# Side-chain changes in a minibinder against a DUF3122 domain-containing protein

The target is a DUF3122 domain-containing protein.

Target sequence: MARGLVWLPLLVLFIWLTWAGWNEYQKLEAYNAWAKQFDRAKYDIYSVLGQKGDKLTWGKPTRKGPIELQTVSLQQVKDIQLLVNDQKTDLENLPPKSQAVAIELQLQDIDPVRIPFTEVELAAKWTTVLRQDWQSLQAQG

Starting minibinder sequence: QSPEGEKEIAEALSIFLNVSKELMKVREKAGKGEGDPEKVSKQFKELTRLFIGSMLYFVEVVAKNQ

All structures and binding changes described here are computed predictions for each variant, not measurements.

## Binder helix 2 and the end of helix 1

When M55F is introduced into helix 2 of the starting binder, the complex with the target is predicted to be tighter. The methionine lies against target L11 and I15, whereas the phenylalanine meets target F14. Binder I52 also comes into contact with F14, and binder L23 with target L17. An aromatic ring may fit this nonpolar patch better than a flexible chain does. M55F is carried forward, and this mutant becomes the running best.

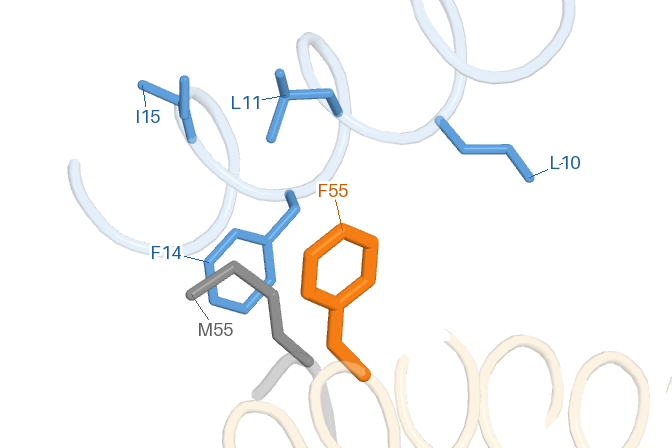
Binder change M55F with target L10, L11, F14 and I15, showing the old side chain in gray, the new one in orange and the target residues in blue. In every panel, a dashed line is a polar contact in that particular model; only those that persist from model to model count as bonds in the text.

K32R, at the end of binder helix 1, appears inconsequential for predicted binding. Lysine and arginine both rest against target E119. The arginine also forms a backbone hydrogen bond to target T118, but binder G31 loses its own bond to that residue, so the exchange may be an even one. Farther away, binder F16 picks up a contact with target L13. The change is not kept.

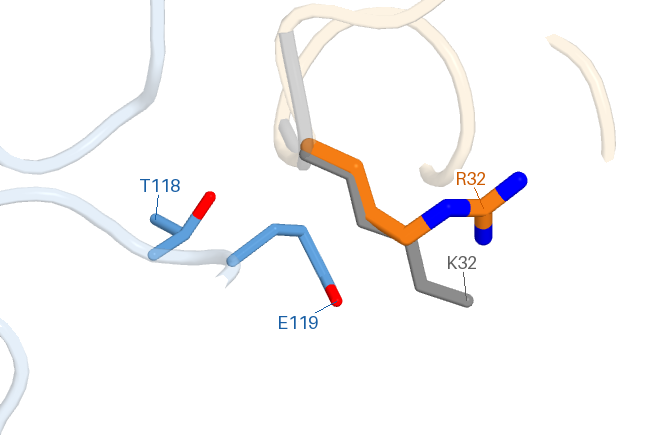
Binder change K32R beside target T118 and E119.

It would seem that I52L, in binder helix 2, leaves predicted affinity for the target where it was. Either isomer sits against target F14, and binder F16 again reaches target L13. The branching of this side chain seems to matter little to the aromatic ring opposite, and the running best retains isoleucine.

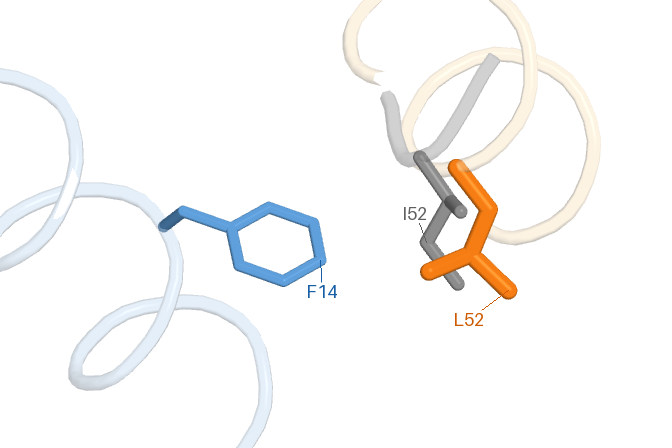
Binder change I52L beside target F14.

With the running best as the baseline, E38F keeps computed affinity at the same level. The glutamate, near the start of binder helix 2, lies against target N32, which the phenylalanine only grazes. The contact between binder F16 and target L13 appears here too. A ring probably gains little where it finds so little surface to cover, and the binder keeps E38.

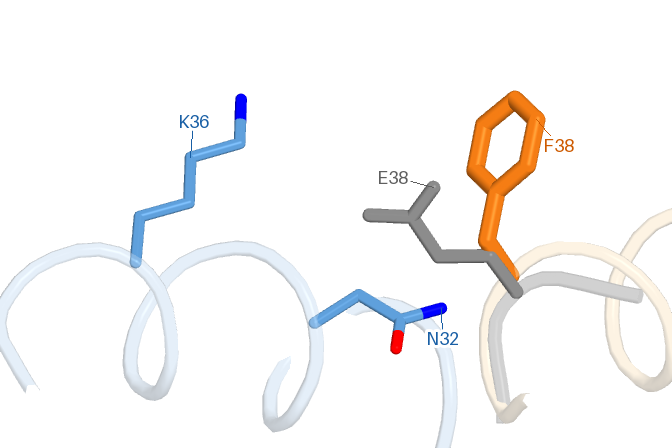
Binder change E38F with target N32 and K36.

Once V62I is introduced near the far end of helix 2, the binder is predicted to hold the target neither more nor less tightly. Valine and isoleucine both touch target W7, so the extra carbon brings no new partner. Binder F16 once more meets target L13 without evident benefit. The running best is unchanged.

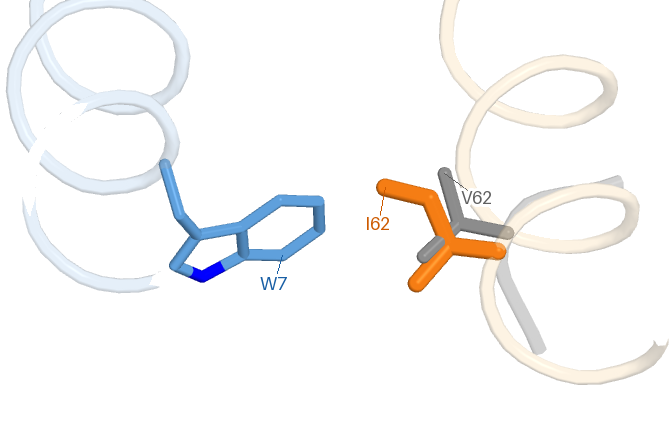
Binder change V62I beside target W7.

When G31W is introduced near the end of binder helix 1, the modelled complex is about as tight as before. The glycine makes a backbone-to-backbone hydrogen bond with target I45 and a backbone hydrogen bond to target T118. Tryptophan preserves these, leans against I45 and hydrogen bonds to target E24. There is evidently room for a large side chain, though the contacts do not explain why the additions bring no gain. The change is not carried forward.

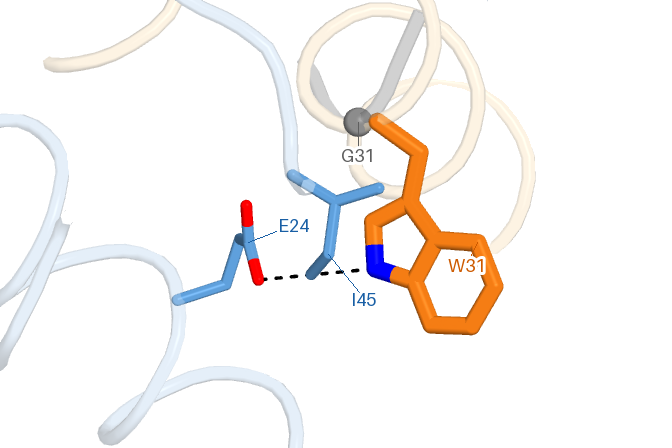
Binder change G31W with target E24 and I45.

F58M, in binder helix 2, appears to make little difference to computed binding. Methionine covers target W7 and L10, as phenylalanine does. This suggests that the site needs no aromatic ring and that a flexible nonpolar chain serves about as well. The running best keeps F58.

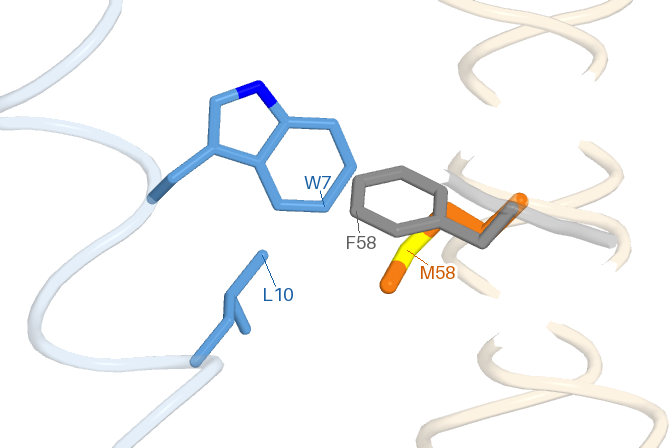
Binder change F58M with target W7 and L10.

## In and around the binder's loop

It would seem that G33K leaves predicted affinity for the target far lower. The glycine sits in the loop between the binder's helices, just brushing target Y43, D44 and L122. With lysine there, the binder cannot be placed reliably on the target, so its new contacts are unknown. A long side chain may have no room, or the turn may need backbone angles that glycine adopts most easily. The binder retains G33.

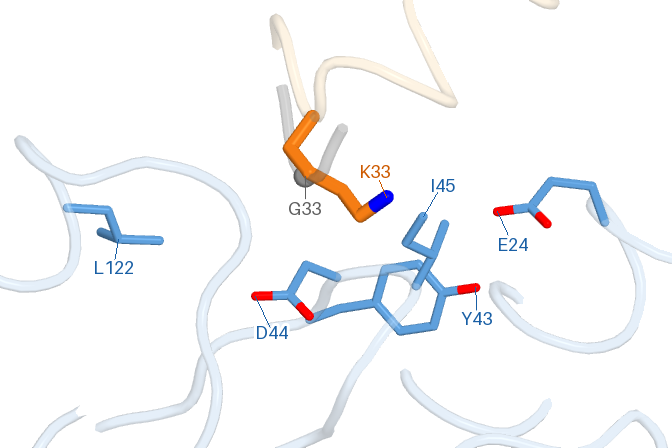
Binder change G33K with target E24, Y43, D44, I45 and L122.

Relative to the running best, S41K sharply lowers computed affinity. The serine, early in binder helix 2, nestles against target L28 and hydrogen bonds to target E29. Lysine might seem a natural partner for that glutamate, yet the mutant yields no trustworthy bound arrangement. One inference is that the site suits a short polar group, and that complementary charge cannot make up for excess length. The change is dropped.

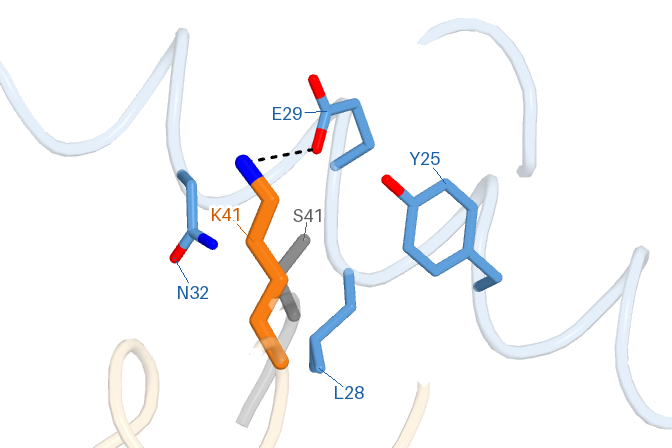
Binder change S41K with target Y25, L28, E29 and N32.

Once G31R is introduced, the design is predicted to become a much tighter binder. Arginine keeps the glycine's backbone-to-backbone hydrogen bond with target I45, lies along target I45 and E24, and forms a salt bridge with E24. The backbone hydrogen bond to target T118 passes to binder K32, and binder F16 gains contact with target L10 and L13.

Tryptophan at this position also reaches E24 and I45 but gives no predicted gain, which points to the charge pairing, more than bulk, as the likely cause. G31R joins M55F in the running best.

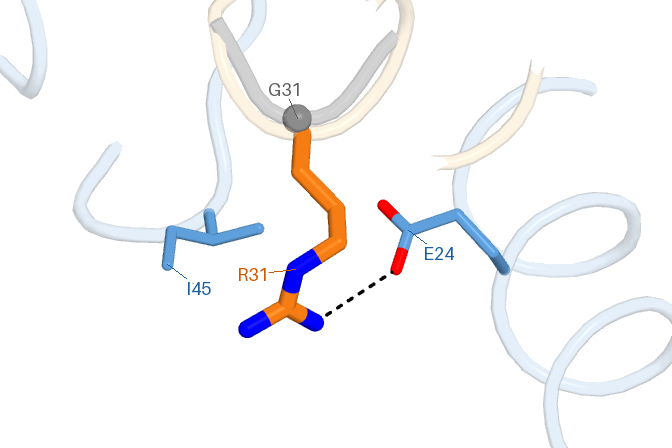
Binder change G31R with target E24 and I45.

## Along the target's helical surface

When F51H is introduced into binder helix 2, the predicted strength of the complex is essentially no different. Histidine meets target F14, L17 and T18, just as phenylalanine does. Binder F55 gains target L11, while binder F16 loses target L10. A smaller, more polar ring apparently fills the site adequately, but the running best keeps F51.

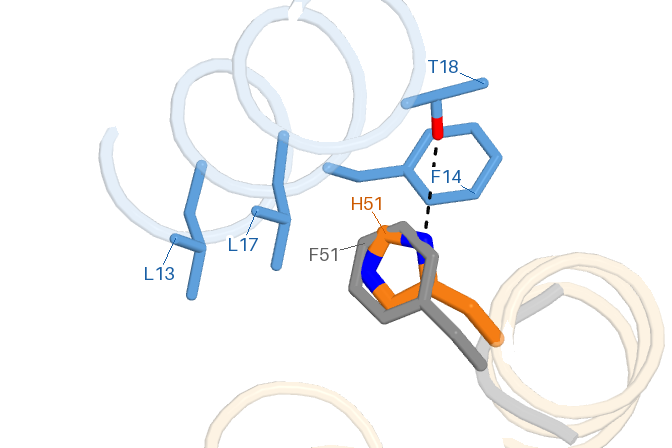
Binder change F51H with target L13, F14, L17 and T18.

S41Y appears detrimental to modelled binding. Tyrosine retains the serine's contact with target L28 and its hydrogen bond to target E29. It also presses against target Y25 and E29 and hydrogen bonds to Y25, while binder F16 loses target L10. These contacts alone do not explain the decline. Since lysine fares badly too, a large residue here may hold the binder and target helices apart. The binder keeps S41.

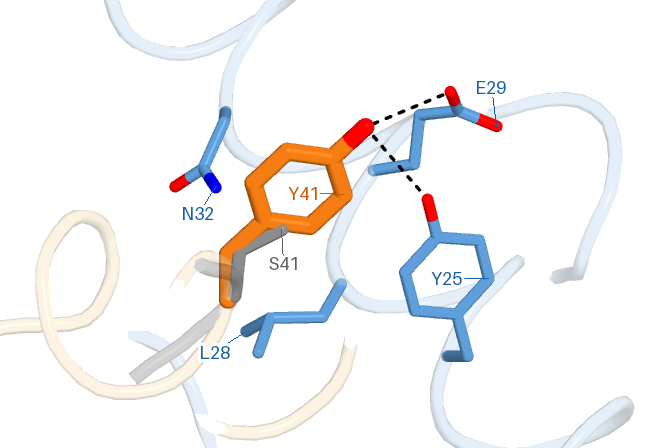
Binder change S41Y with target Y25, L28, E29 and N32.

It would seem that R27F, in binder helix 1, leaves expected affinity lower. Both side chains touch target A20 and E24, but in the mutant, binder R31, a helical turn away, loses its contact and salt bridge with E24. Binder F16 also parts from target L10. The cost plausibly comes from disturbing the neighbouring salt bridge and removing a positive charge beside an acidic residue. R27 stays in the running best.

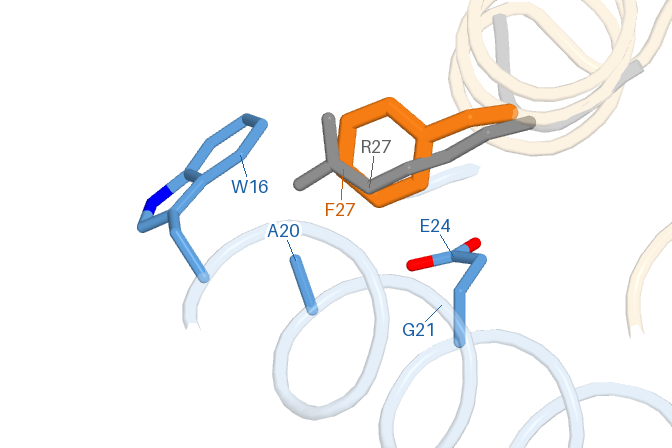
Binder change R27F with target W16, A20, G21 and E24.

Compared with the running best, F58I keeps predicted affinity at baseline. Phenylalanine spans target W7 and L10, while the shorter isoleucine reaches only W7. Binder F55 takes up a contact with L10, which may offset the loss. As with methionine at this position, the change is tolerated but not kept.

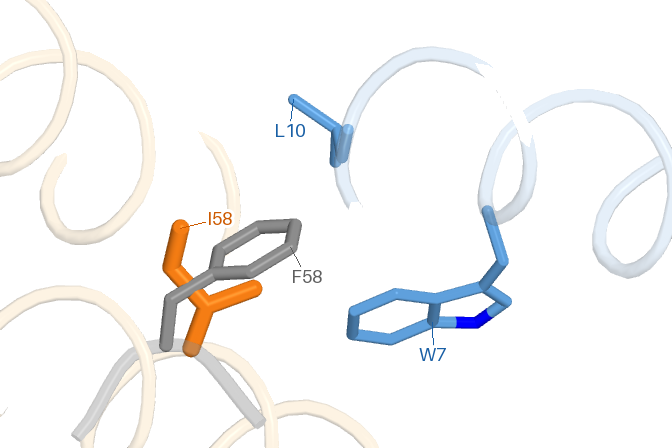
Binder change F58I with target W7 and L10.

Once F44L is introduced into helix 2, the binder is predicted to bind more tightly. Leucine maintains the phenylalanine's contacts with target E24 and Y25 and gives up target G21. Farther along the helix, binder K45 and T48 now meet target W22, and binder I52 meets target T18, although binder F16 loses target L10. The smaller side chain may let helix 2 settle more closely onto the target. F44L is carried forward with M55F and G31R.

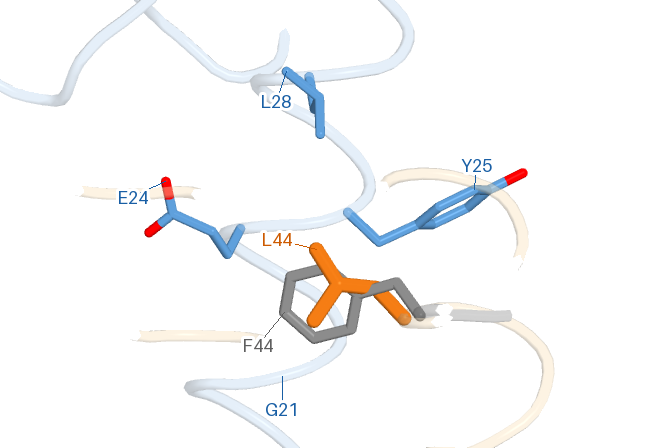
Binder change F44L with target G21, E24, Y25 and L28.

## The target's T118 loop and nonpolar patch

When K32A is introduced, the computed complex is about as tight as that of the running best. Alanine preserves both the backbone hydrogen bond to target T118 and the contact with target E119, while binder F55 loses target L10. With arginine also neutral earlier, this position seems to depend little on side-chain length or charge, despite the nearby glutamate. The binder retains K32.

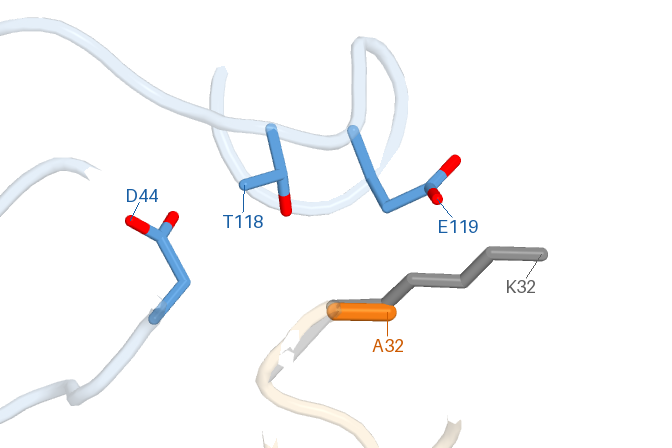
Binder change K32A with target D44, T118 and E119.

F16S, in binder helix 1, appears to have little bearing on predicted binding. Phenylalanine touches target L13, whereas serine makes no consistent contact with the target. Elsewhere, binder T48 gains target T18. The ring probably contributes little, in keeping with the way its contacts come and go in other mutants without tracking their outcomes. The change is not adopted.

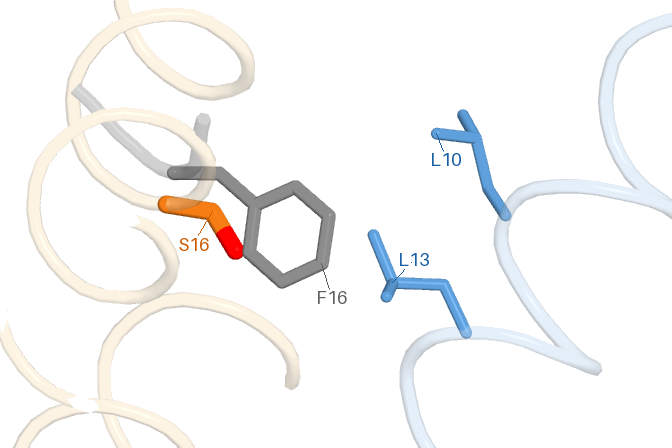
Binder change F16S with target L10 and L13.

It would seem that V62Y leaves modelled affinity for the target about the same. Tyrosine rests against target W7, as valine and isoleucine do, and gains no other partner. This end of binder helix 2 appears to accept side chains of quite different sizes without favoring any. The running best keeps valine.

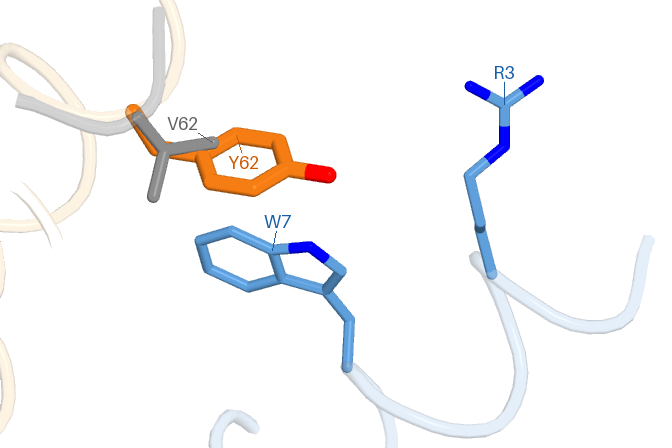
Binder change V62Y with target R3 and W7.

With the running best as the baseline, I52T holds predicted affinity roughly steady. Isoleucine touches target F14 and T18, and the smaller, polar threonine keeps only F14. Binder F51 gains target L13 and binder F55 gains target L11, so the neighbouring rings may compensate. The change is not carried forward.

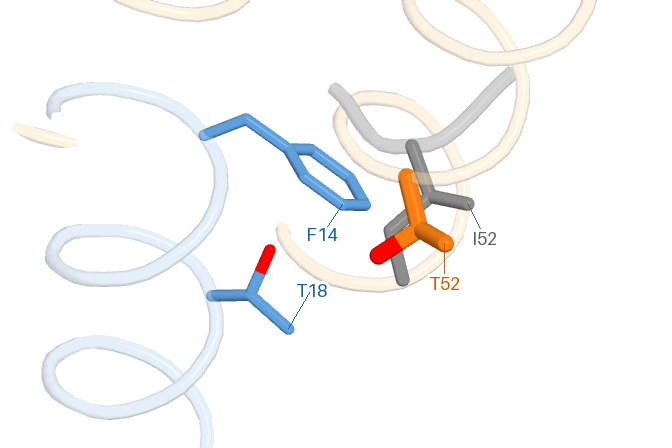
Binder change I52T with target F14 and T18.

## The interface as a whole

The best design overall combines G31R, F44L and M55F, and it is predicted to bind far better than the starting design, with a confidently modelled interface.

Final sequence: QSPEGEKEIAEALSIFLNVSKELMKVREKARKGEGDPEKVSKQLKELTRLFIGSFLYFVEVVAKNQ

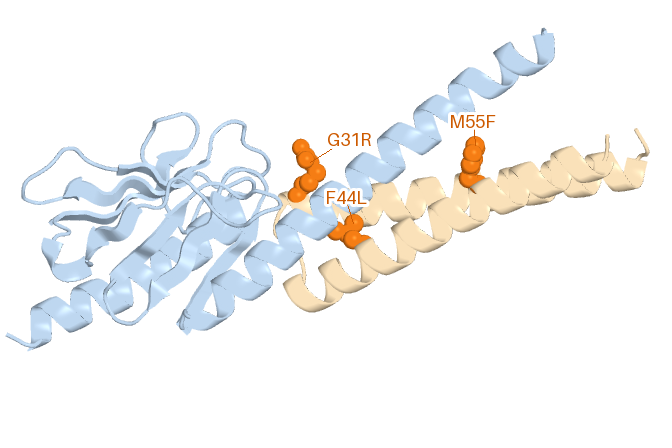
The whole final complex, with the target in pale blue, the binder in pale orange and the changed side chains R31, L44 and F55 as orange spheres.

The predictions favor a binder that pairs positive charge with target E24 and covers the nonpolar helical surface running from target W7 to L28. On binder helix 1, this means arginine at position 31 for the salt bridge, with R27 apparently supporting it and backbone hydrogen bonds reaching target I45 and T118. On helix 2, they prefer phenylalanine to methionine at position 55, opposite target F14, and leucine to phenylalanine at position 44, opposite target E24 and Y25. They also favor keeping glycine at binder position 33 and serine at position 41, where it hydrogen bonds to target E29.

Binder positions 16, 32, 38, 51, 52, 58 and 62 tolerate the single changes tried, with no clear predicted gain or loss. The predictions argue against lysine in place of the loop glycine, long or bulky side chains at position 41, and phenylalanine in place of R27.